The target is a winged helix-turn-helix domain-containing protein from Providencia.

Target sequence: MTDLPTVQNLMDNIDYNEKESMILLSGNVVYNPLKRTLSREKNVVNLSENESCLLKLLLIKTNSKREVMYEIWEKRGTIVTESSYYKLVRQLRQSFKKVDSMKI

Starting nanobody, numbered sequentially along the chain: QVKLEESGGGLVQAGRSLRLSCAASEHFSNIFIIGWFRQAPGKERESVAVIFINIEYISYADSVKGRFTISRDNAKKTLYLQMNSLKPEDTAVYYCAARLSSNRGFASWGQGTQVTVSS

Predicted structure:
């Protein structure tokens, strides 16, 4: 048995804790913010730094597109357009798709 | 807190269809994850179909792919599960569950609706 709570307990009582290495997102999909991975059973997908940052932001609060662009790029002095936001969302979506489509 | 109320369960013959509904108290723009889970007697609760709202991604359990379709109506704040080609193995209590994009960071669960598929 893993140290992760059951799906019901996690869905009812999830609290983001940066000290913990794993967060159960839904069903059997687990996010590790320290390693920047998504996993499902034995399948593991690596996330880019920006993908991992986006996922953290979504777990913590409601975010507008502009808030995401500020937190990920503009705080570091990087000028971006909305196309960068949509590309990042697509990258994260593809990472979830990869973790779900890999079978053992 | 998001309040969730499931409906549409019942007894149905194998091979037939059923549609579940889940009424949410919050607009979906405030929800990060919403989906359907099920628990058969003597088994652990499992994910059936889930929407990650902010990234527009839908994940299905392998056992239901091609047969079940999750969808939502933003105006009615309602989530649906269309269940086609039902099998006795789909018999379970079905739950709607949601996680808000908020500092609270926790999921809300409905009370569940029973689906029984007879052979």
């Amino acid at each position: 048995m893993t140290d992760l709570p059951t799906v019901q307990n996690l869905m009812d009582n999830i609290d983001y804790n940066e000290k913990e290495s794993m967060i159960l997102l839904s069903g059997n999909v687990v996010y590790n913010p320290l390693k920047r991975t998504l996993s499902r059973e034995k399948n593991v997908v690596n996330l880019s730094e920006n993908e991992s940052c986006l996922l953290k932001l979504l777990l913590i609060k409601t975010n507008s597109k502009r808030e995401v662009m500020y937190e990920i790029w503009e705080k570091r002095g990087t000028i971006v357009t909305e196309s960068s936001y949509y590309k990042l969302v697509r990258q994260l979506r593809q990472s979830f798709k990869k973790v779900d489509s890999m079978k053992i | 807190q998001v309040k969730l109320e499931e409906s549409g369960g019942g007894l149905v013959q194998a091979g037939r269809s059923l549609r579940l509904s889940c009424a949410a108290s919050e607009h979906f723009s405030n929800i990060f994850i919403i989906g359907w889970f099920r628990q058969a007697p003597g088994k652990e609760r499992e994910s059936v179909a889930v929407i990650f709202i902010n990234i527009e991604y839908i994940s299905y359990a392998d056992s239901v792919k091609g047969r079940f379709t999750i969808s939502r109506d933003n105006a009615k704040k309602t989530l649906y599960l269309q269940m086609n080609s039902l099998k006795p193995e789909d018999t379970a209590v079905y739950y709607c569950a949601a996680r808000l994009s908020s500092n609270r960071g926790f999921a809300s669960w409905g009370q569940g609706t029973q689906v029984t598929v007879s052979s």

All structures and outcomes here are computed predictions, untested by experiment.

Problem: What happens when Y57E and S59R put charged side chains into the binder's CDR2 loop?

Solution: Predicted binding is much weaker, so the starting design remains the running best. Binder Tyr57 lies against Arg93, Phe96, Lys97 and Asp100 on a target helix, and both it and binder Ser59 hydrogen-bond to that aspartate. The variant has no reliable placement. Glutamate probably fits poorly, removing the ring and bringing negative charge near an acid, but either mutation could be responsible.

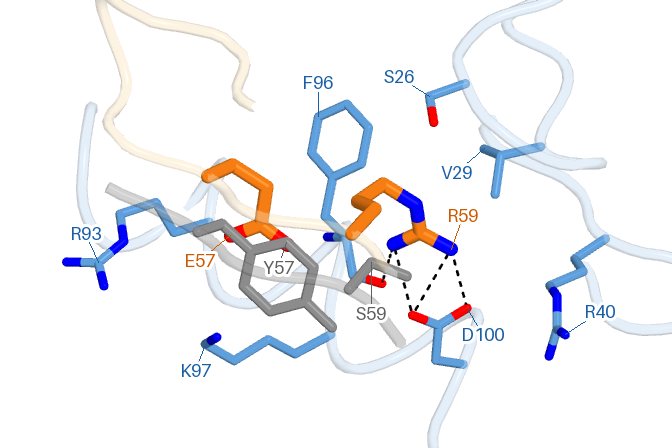
Y57E and S59R, with old side chains in gray, new ones in orange, and target residues, including Arg93, Phe96 and Asp100, in blue. In every panel, a dashed line is a polar contact in that particular model; the discussion ignores those that don't recur across predictions.

Problem: How does S29D, in CDR1, fare?

Solution: It is expected to reduce affinity and is dropped. Binder Ser29 only grazes target Thr62, and aspartate finds no lasting partner. So small a change in contacts does not explain the loss.

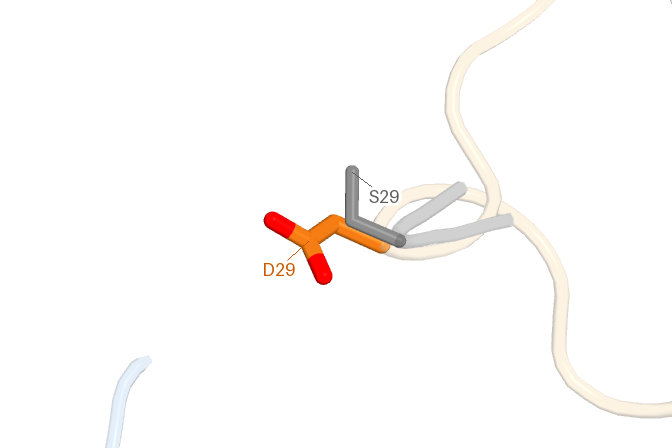
S29D, with no target residue near enough to draw.

Problem: What comes of pairing F52Y in CDR2 with R99A in CDR3?

Solution: Predicted binding is about the same, and neither is kept. Binder Phe52 touches target Leu25 and Phe96, while tyrosine retains only Phe96. Alanine gives up the arginine's contact with target Ile14. The binder shifts, and its Ser47 gains a hydrogen bond to target Ser26, perhaps offsetting the losses.

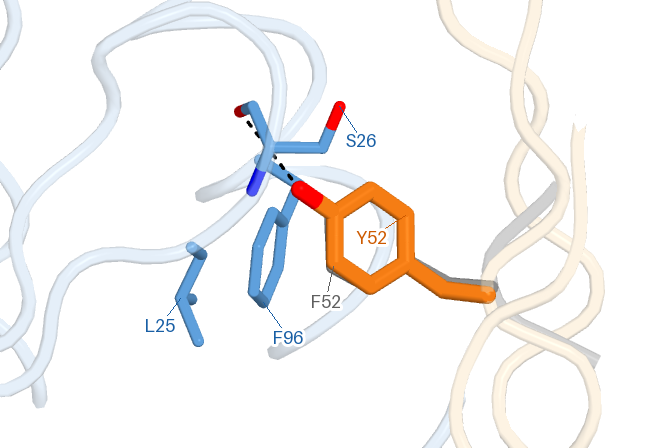
F52Y beside target Leu25, Ser26 and Phe96.

Problem: What about F52H together with G105L in CDR3?

Solution: The predicted effect is strongly negative, and the pair is discarded. No dependable complex emerges. Histidine is more polar than phenylalanine and may suit target Leu25 and Phe96 less well, while leucine adds bulk where binder Gly105 just brushes target Ile14.

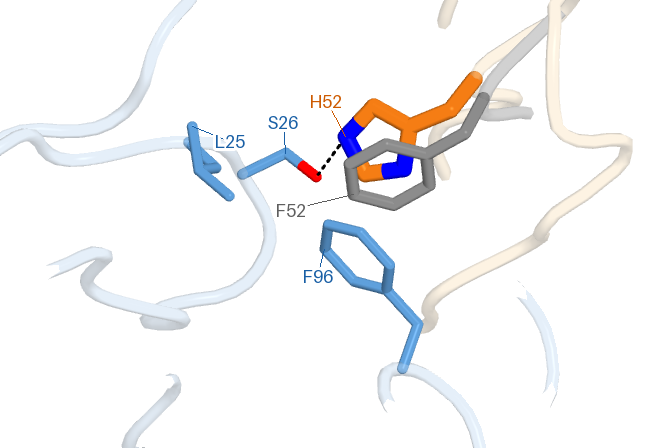
F52H with target Leu25, Ser26 and Phe96.

Problem: How does the binder respond to I55T in CDR2 and S102Y in CDR3?

Solution: Predicted binding is far weaker, so the running best stands. Binder Ile55 nestles against target Val89, Leu92 and Phe96, a hydrophobic patch that the smaller, polar threonine would probably cover poorly. Tyrosine may also crowd target Leu59, Ile60 and Lys61, which binder Ser102 only skims. The variant's placement is too uncertain to check either idea.

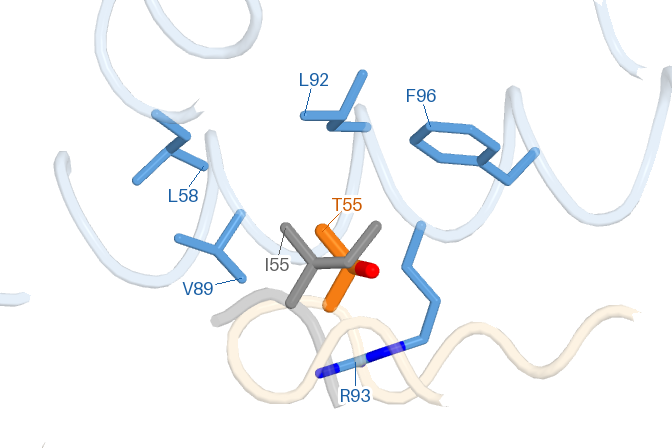
I55T among target Val89, Leu92 and Phe96.

Problem: What do N54Q and Y57P, both in CDR2, do?

Solution: They are expected to reduce affinity sharply and are not kept. Binder Asn54 rests on target Leu58, and binder Tyr57 covers the target helix around Phe96, but the variant finds no convincing position. Proline removes the aromatic ring and its hydroxyl and may distort the loop, though the longer glutamine could contribute.

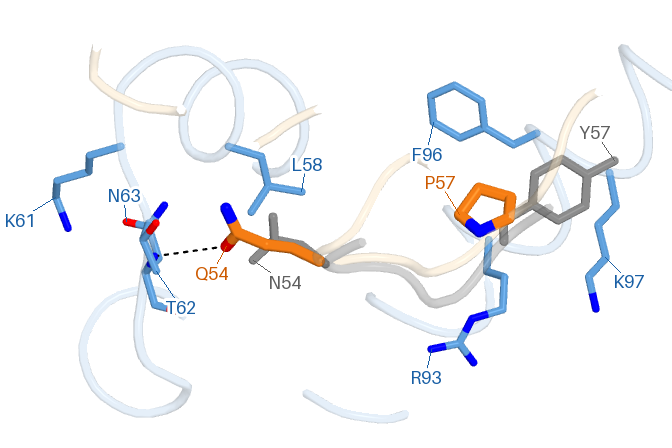
Y57P and N54Q near target Leu58, Arg93, Phe96 and Lys97.

Problem: What follows when A107G removes a methyl group from CDR3?

Solution: Predicted binding is stronger, and this variant becomes the running best. The alanine's contact with target Met11 disappears and the binder repositions. Binder Arg99 now hydrogen-bonds to the backbone of target Leu25. A backbone bond forms between binder Ser102 and target Leu59, while that between binder Asn103 and target Ile60 is lost. Glycine's flexibility may let the loop settle more comfortably.

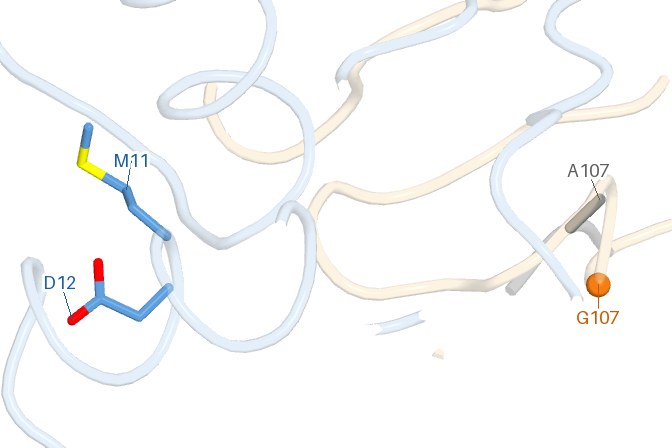
A107G beside target Met11 and Asp12.

Problem: With Gly107 in place, what is the effect of N54D and S102G?

Solution: The predicted effect is positive, and both join the running best. Binder Asp54 touches target Leu58 just as asparagine does. Binder Gly102 keeps the backbone hydrogen bond to target Leu59 and adds another to Ile60. Glycine plausibly helps the backbones align, although neither mutation is tried alone.

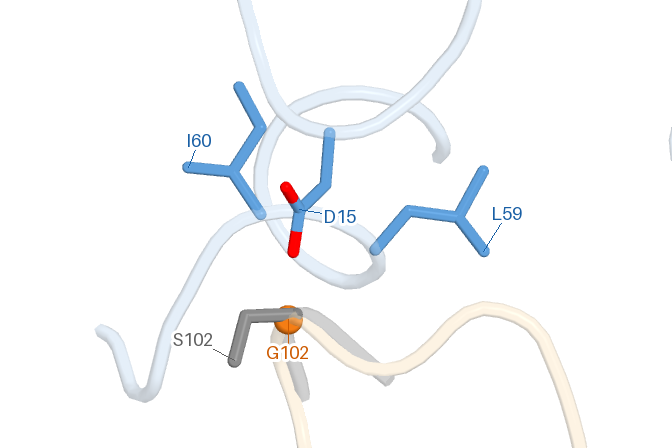
S102G with target Asp15, Leu59 and Ile60.

Problem: Where do N30D in CDR1 and R99L in CDR3 lead?

Solution: Predicted binding is much weaker, and both are dropped. Binder Asn30's hydrogen bond to target Thr62 fades to a faint touch. Leucine cannot reproduce the arginine's hydrogen bonds to the backbone of target Leu24 and Leu25, and finds no stable contact instead. Binder Ile33 gains contact with target Leu25, apparently too little to compensate.

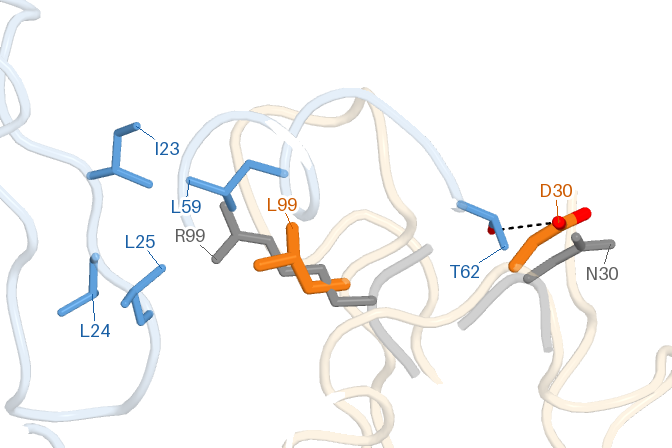
R99L and N30D with target Leu24, Leu25 and Thr62.

Problem: Does shortening an acidic CDR2 side chain with E56D matter?

Solution: The predicted effect is neutral, so the binder keeps Glu56. Either acid only grazes target Arg93, suggesting that this charge pairing is peripheral.

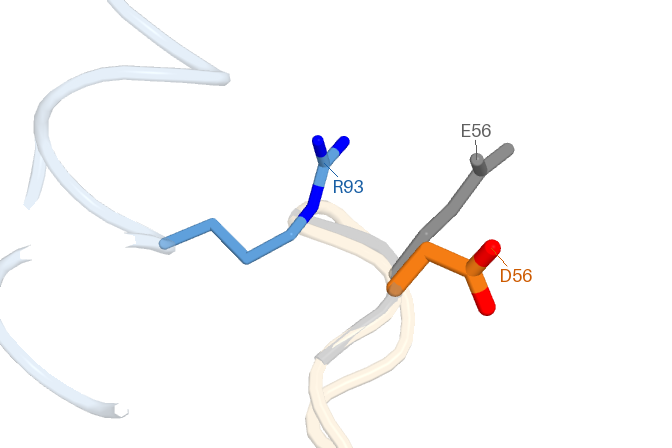
E56D beside target Arg93.

Problem: What happens when R104P places a proline in CDR3?

Solution: Expected affinity is essentially unchanged, and the mutation is not adopted. Binder Arg104 lies against target Asp15 and Tyr16, hydrogen-bonds to the Asp15 backbone and forms a salt bridge with target Glu20. Proline trades all this for a light touch on target Pro5. The contacts do not explain why that costs so little.

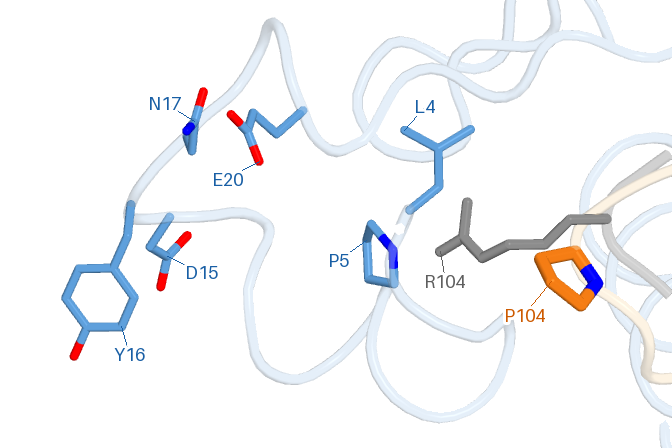
R104P with target Pro5, Asp15, Tyr16 and Glu20.

Problem: How does G102W, exchanging the smallest residue for the largest, turn out?

Solution: Predicted binding is weaker, so glycine stays. Its backbone hydrogen bonds to target Leu59 and Ile60 give way to glancing contact. The bulky ring probably keeps the binder loop from approaching closely.

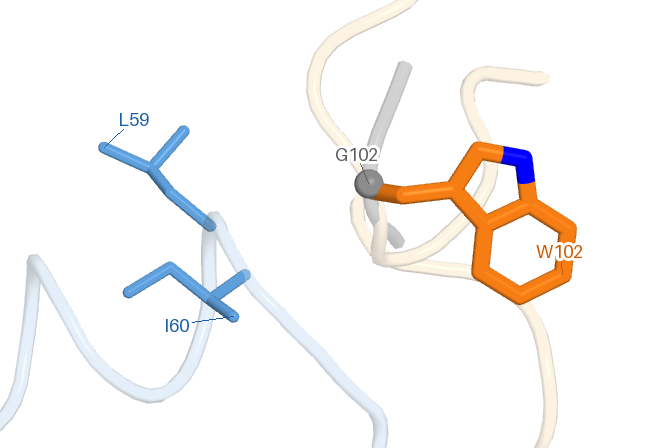
G102W near target Leu59 and Ile60, with the old binder laid onto the new pose.

Problem: What results from combining I55F with R99A?

Solution: The pair is expected to reduce affinity greatly and is set aside. Binder Phe55 keeps target Leu92 and Phe96, and its backbone still bonds to target Arg93, but it exchanges target Val89 for Leu58 as the binder shifts. Binder Ala99 loses the bonds to target Leu24 and Leu25. Arginine lacks those bonds in the starting design, which may be why the earlier variant containing R99A is tolerated.

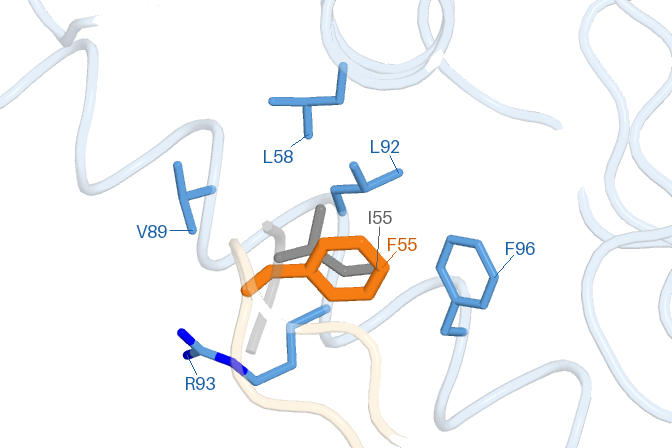
I55F among target Leu58, Val89, Leu92 and Phe96.

Problem: How do Y57G and G102Q affect the design?

Solution: Their predicted effect is strongly negative, leaving the running best unchanged. The variant cannot be placed with confidence. Glycine strips away the tyrosine's contacts with the target helix, including the bond to Asp100, while glutamine may disturb the backbone pairing with target Leu59 and Ile60.

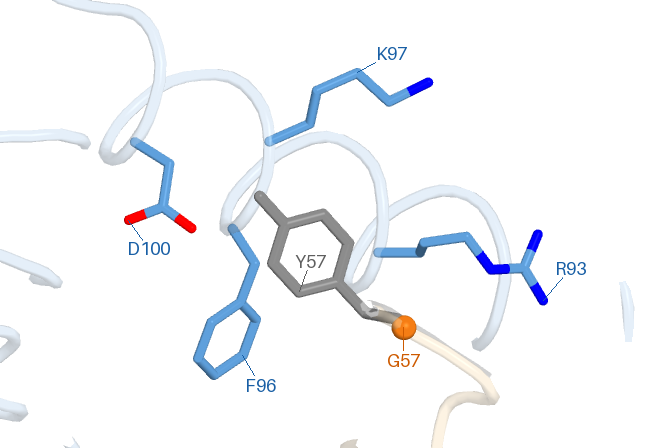
Y57G near target Arg93, Phe96, Lys97 and Asp100, with the variant laid onto the earlier pose.

Problem: What if CDR3 takes both R99A and G102S?

Solution: Predicted binding is far weaker, and neither carries forward. Binder Ala99 again lets go of target Leu24 and Leu25, and binder Ser102 keeps the backbone bond to target Ile60 but not Leu59. The binder moves, bringing its Ile33 against target Leu25. Loosening both CDR3 attachments probably outweighs that gain.

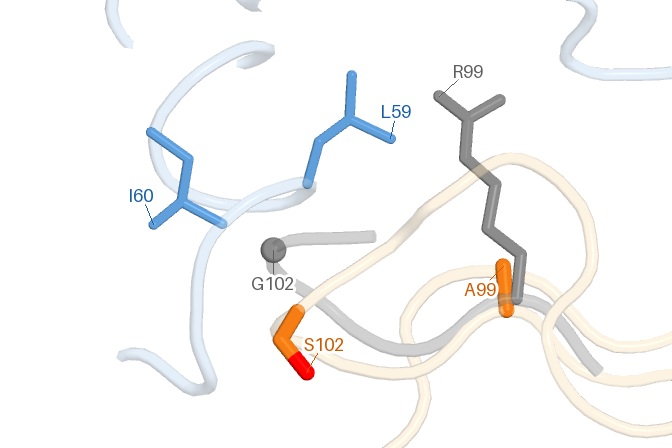
G102S and R99A with target Leu59 and Ile60, the old binder laid onto the new pose.

Problem: What does exchanging hydrophobic shapes in CDR2, through F52L and I55F, do?

Solution: It is expected to reduce affinity substantially, so the running best holds. Binder Leu52 reaches target Phe96 but not Leu25, and binder Phe55 leaves target Val89 while gaining Leu55 and Leu58. Binder Ile33 and Tyr57 pick up contacts, but binder Arg99 loses its bond to target Leu25. Shape seems to matter here as well as hydrophobicity.

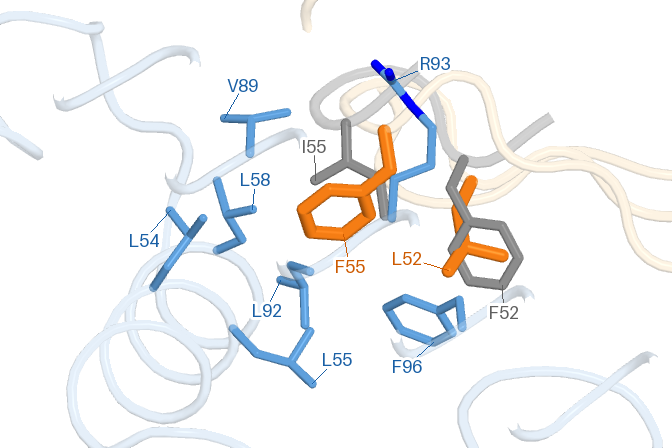
I55F and F52L with target Leu55, Leu58, Val89, Leu92 and Phe96.

Problem: How does F106S, in CDR3, compare with the running best?

Solution: Predicted binding is much weaker, and phenylalanine stays. Its ring rests on target Ser26, whereas serine merely brushes target Met11 and Asp12. Binder Phe37 and Ala97 gain contacts around target Met11, but binder Arg99 loses its bonds to target Leu24 and Leu25, and binder Ser101 leaves target Lys61. The ring may therefore help position the whole loop.

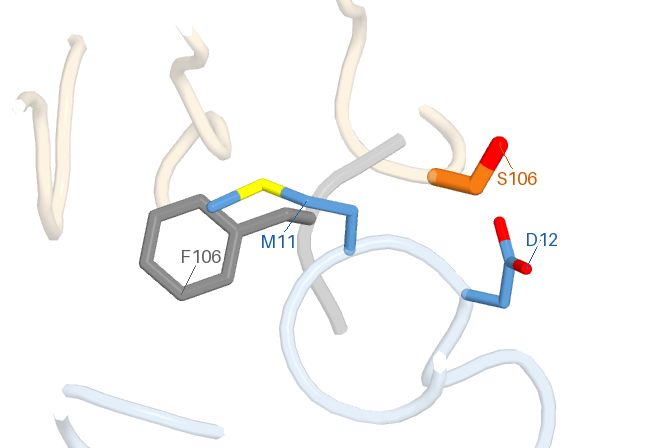
F106S near target Met11 and Asp12, with the old binder laid onto the new pose.

Problem: What happens when F52Y is paired with R99W?

Solution: The pair is expected to enhance affinity and becomes the running best. Binder Trp99 replaces arginine's hydrogen bonds with hydrophobic contact across target Ile23, Leu24, Leu25 and Leu59. Its broad ring seems to cover a surface that leucine and alanine cannot. Binder Tyr52 retains target Leu25 and Phe96, while target Ser26 gains a hydrogen bond from binder Ser47 and contact with binder Val50. Both mutations may contribute.

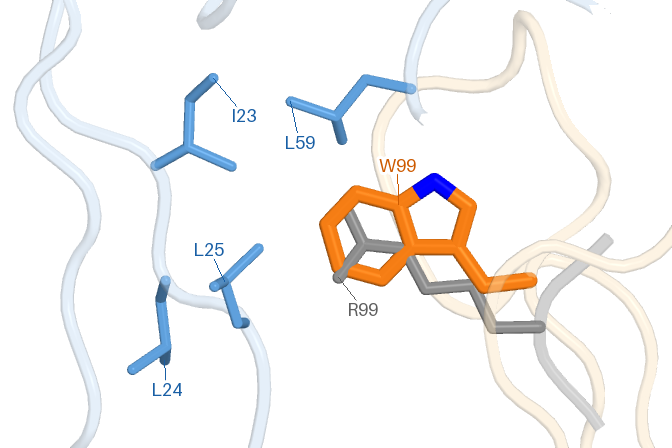
R99W with target Ile23, Leu24, Leu25 and Leu59.

Problem: What comes of I55D in CDR2 alongside N103W in CDR3?

Solution: The predicted effect is strongly negative, and both are rejected. No trustworthy arrangement emerges. Aspartate would put a charge against target Val89, Leu92 and Phe96, which is probably costly. Tryptophan also adds bulk where binder Asn103 only skims target Leu59.

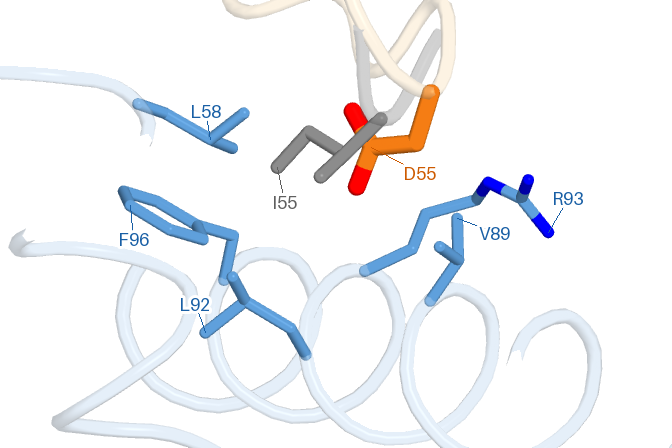
I55D near target Val89, Leu92 and Phe96, with the variant laid onto the earlier pose.

The best design overall carries F52Y, N54D, R99W, S102G and A107G. Its predicted binding is much stronger than the starting nanobody's, and its interface is modelled with confidence.

Final sequence: QVKLEESGGGLVQAGRSLRLSCAASEHFSNIFIIGWFRQAPGKERESVAVIYIDIEYISYADSVKGRFTISRDNAKKTLYLQMNSLKPEDTAVYYCAAWLSGNRGFGSWGQGTQVTVSS

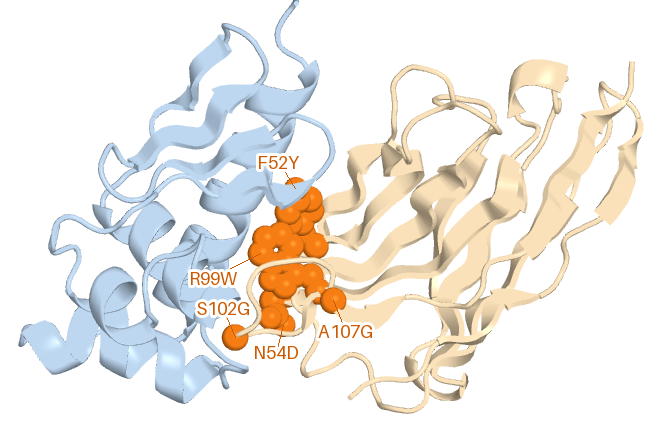
The final complex, with the target pale blue, the binder pale orange and side chains that differ from the start as orange spheres.

The predictions favor a binder that covers this target's hydrophobic surfaces with well-matched shapes. In CDR2, that means isoleucine at 55 against target Val89, Leu92 and Phe96, phenylalanine or tyrosine at 52 between target Leu25 and Phe96, and tyrosine at 57 along the helix, joining binder Ser59 in bonding to target Asp100. Binder Phe32, never varied, adds contact with a cluster of target leucines.

In CDR3, they favor tryptophan at 99, tried alongside binder Tyr52, over the target strand from Ile23 to Leu25. Glycine suits 102, where the backbone pairs with target Leu59 and Ile60, and also 107, while phenylalanine is worth keeping at 106.

They disfavor aspartate at binder position 29 and bulk at 102. From paired mutations, and so less certainly, they also argue against polar residues or phenylalanine at 55, losing the ring at 57, histidine or leucine at 52, and shrinking 99 once it engages the target strand.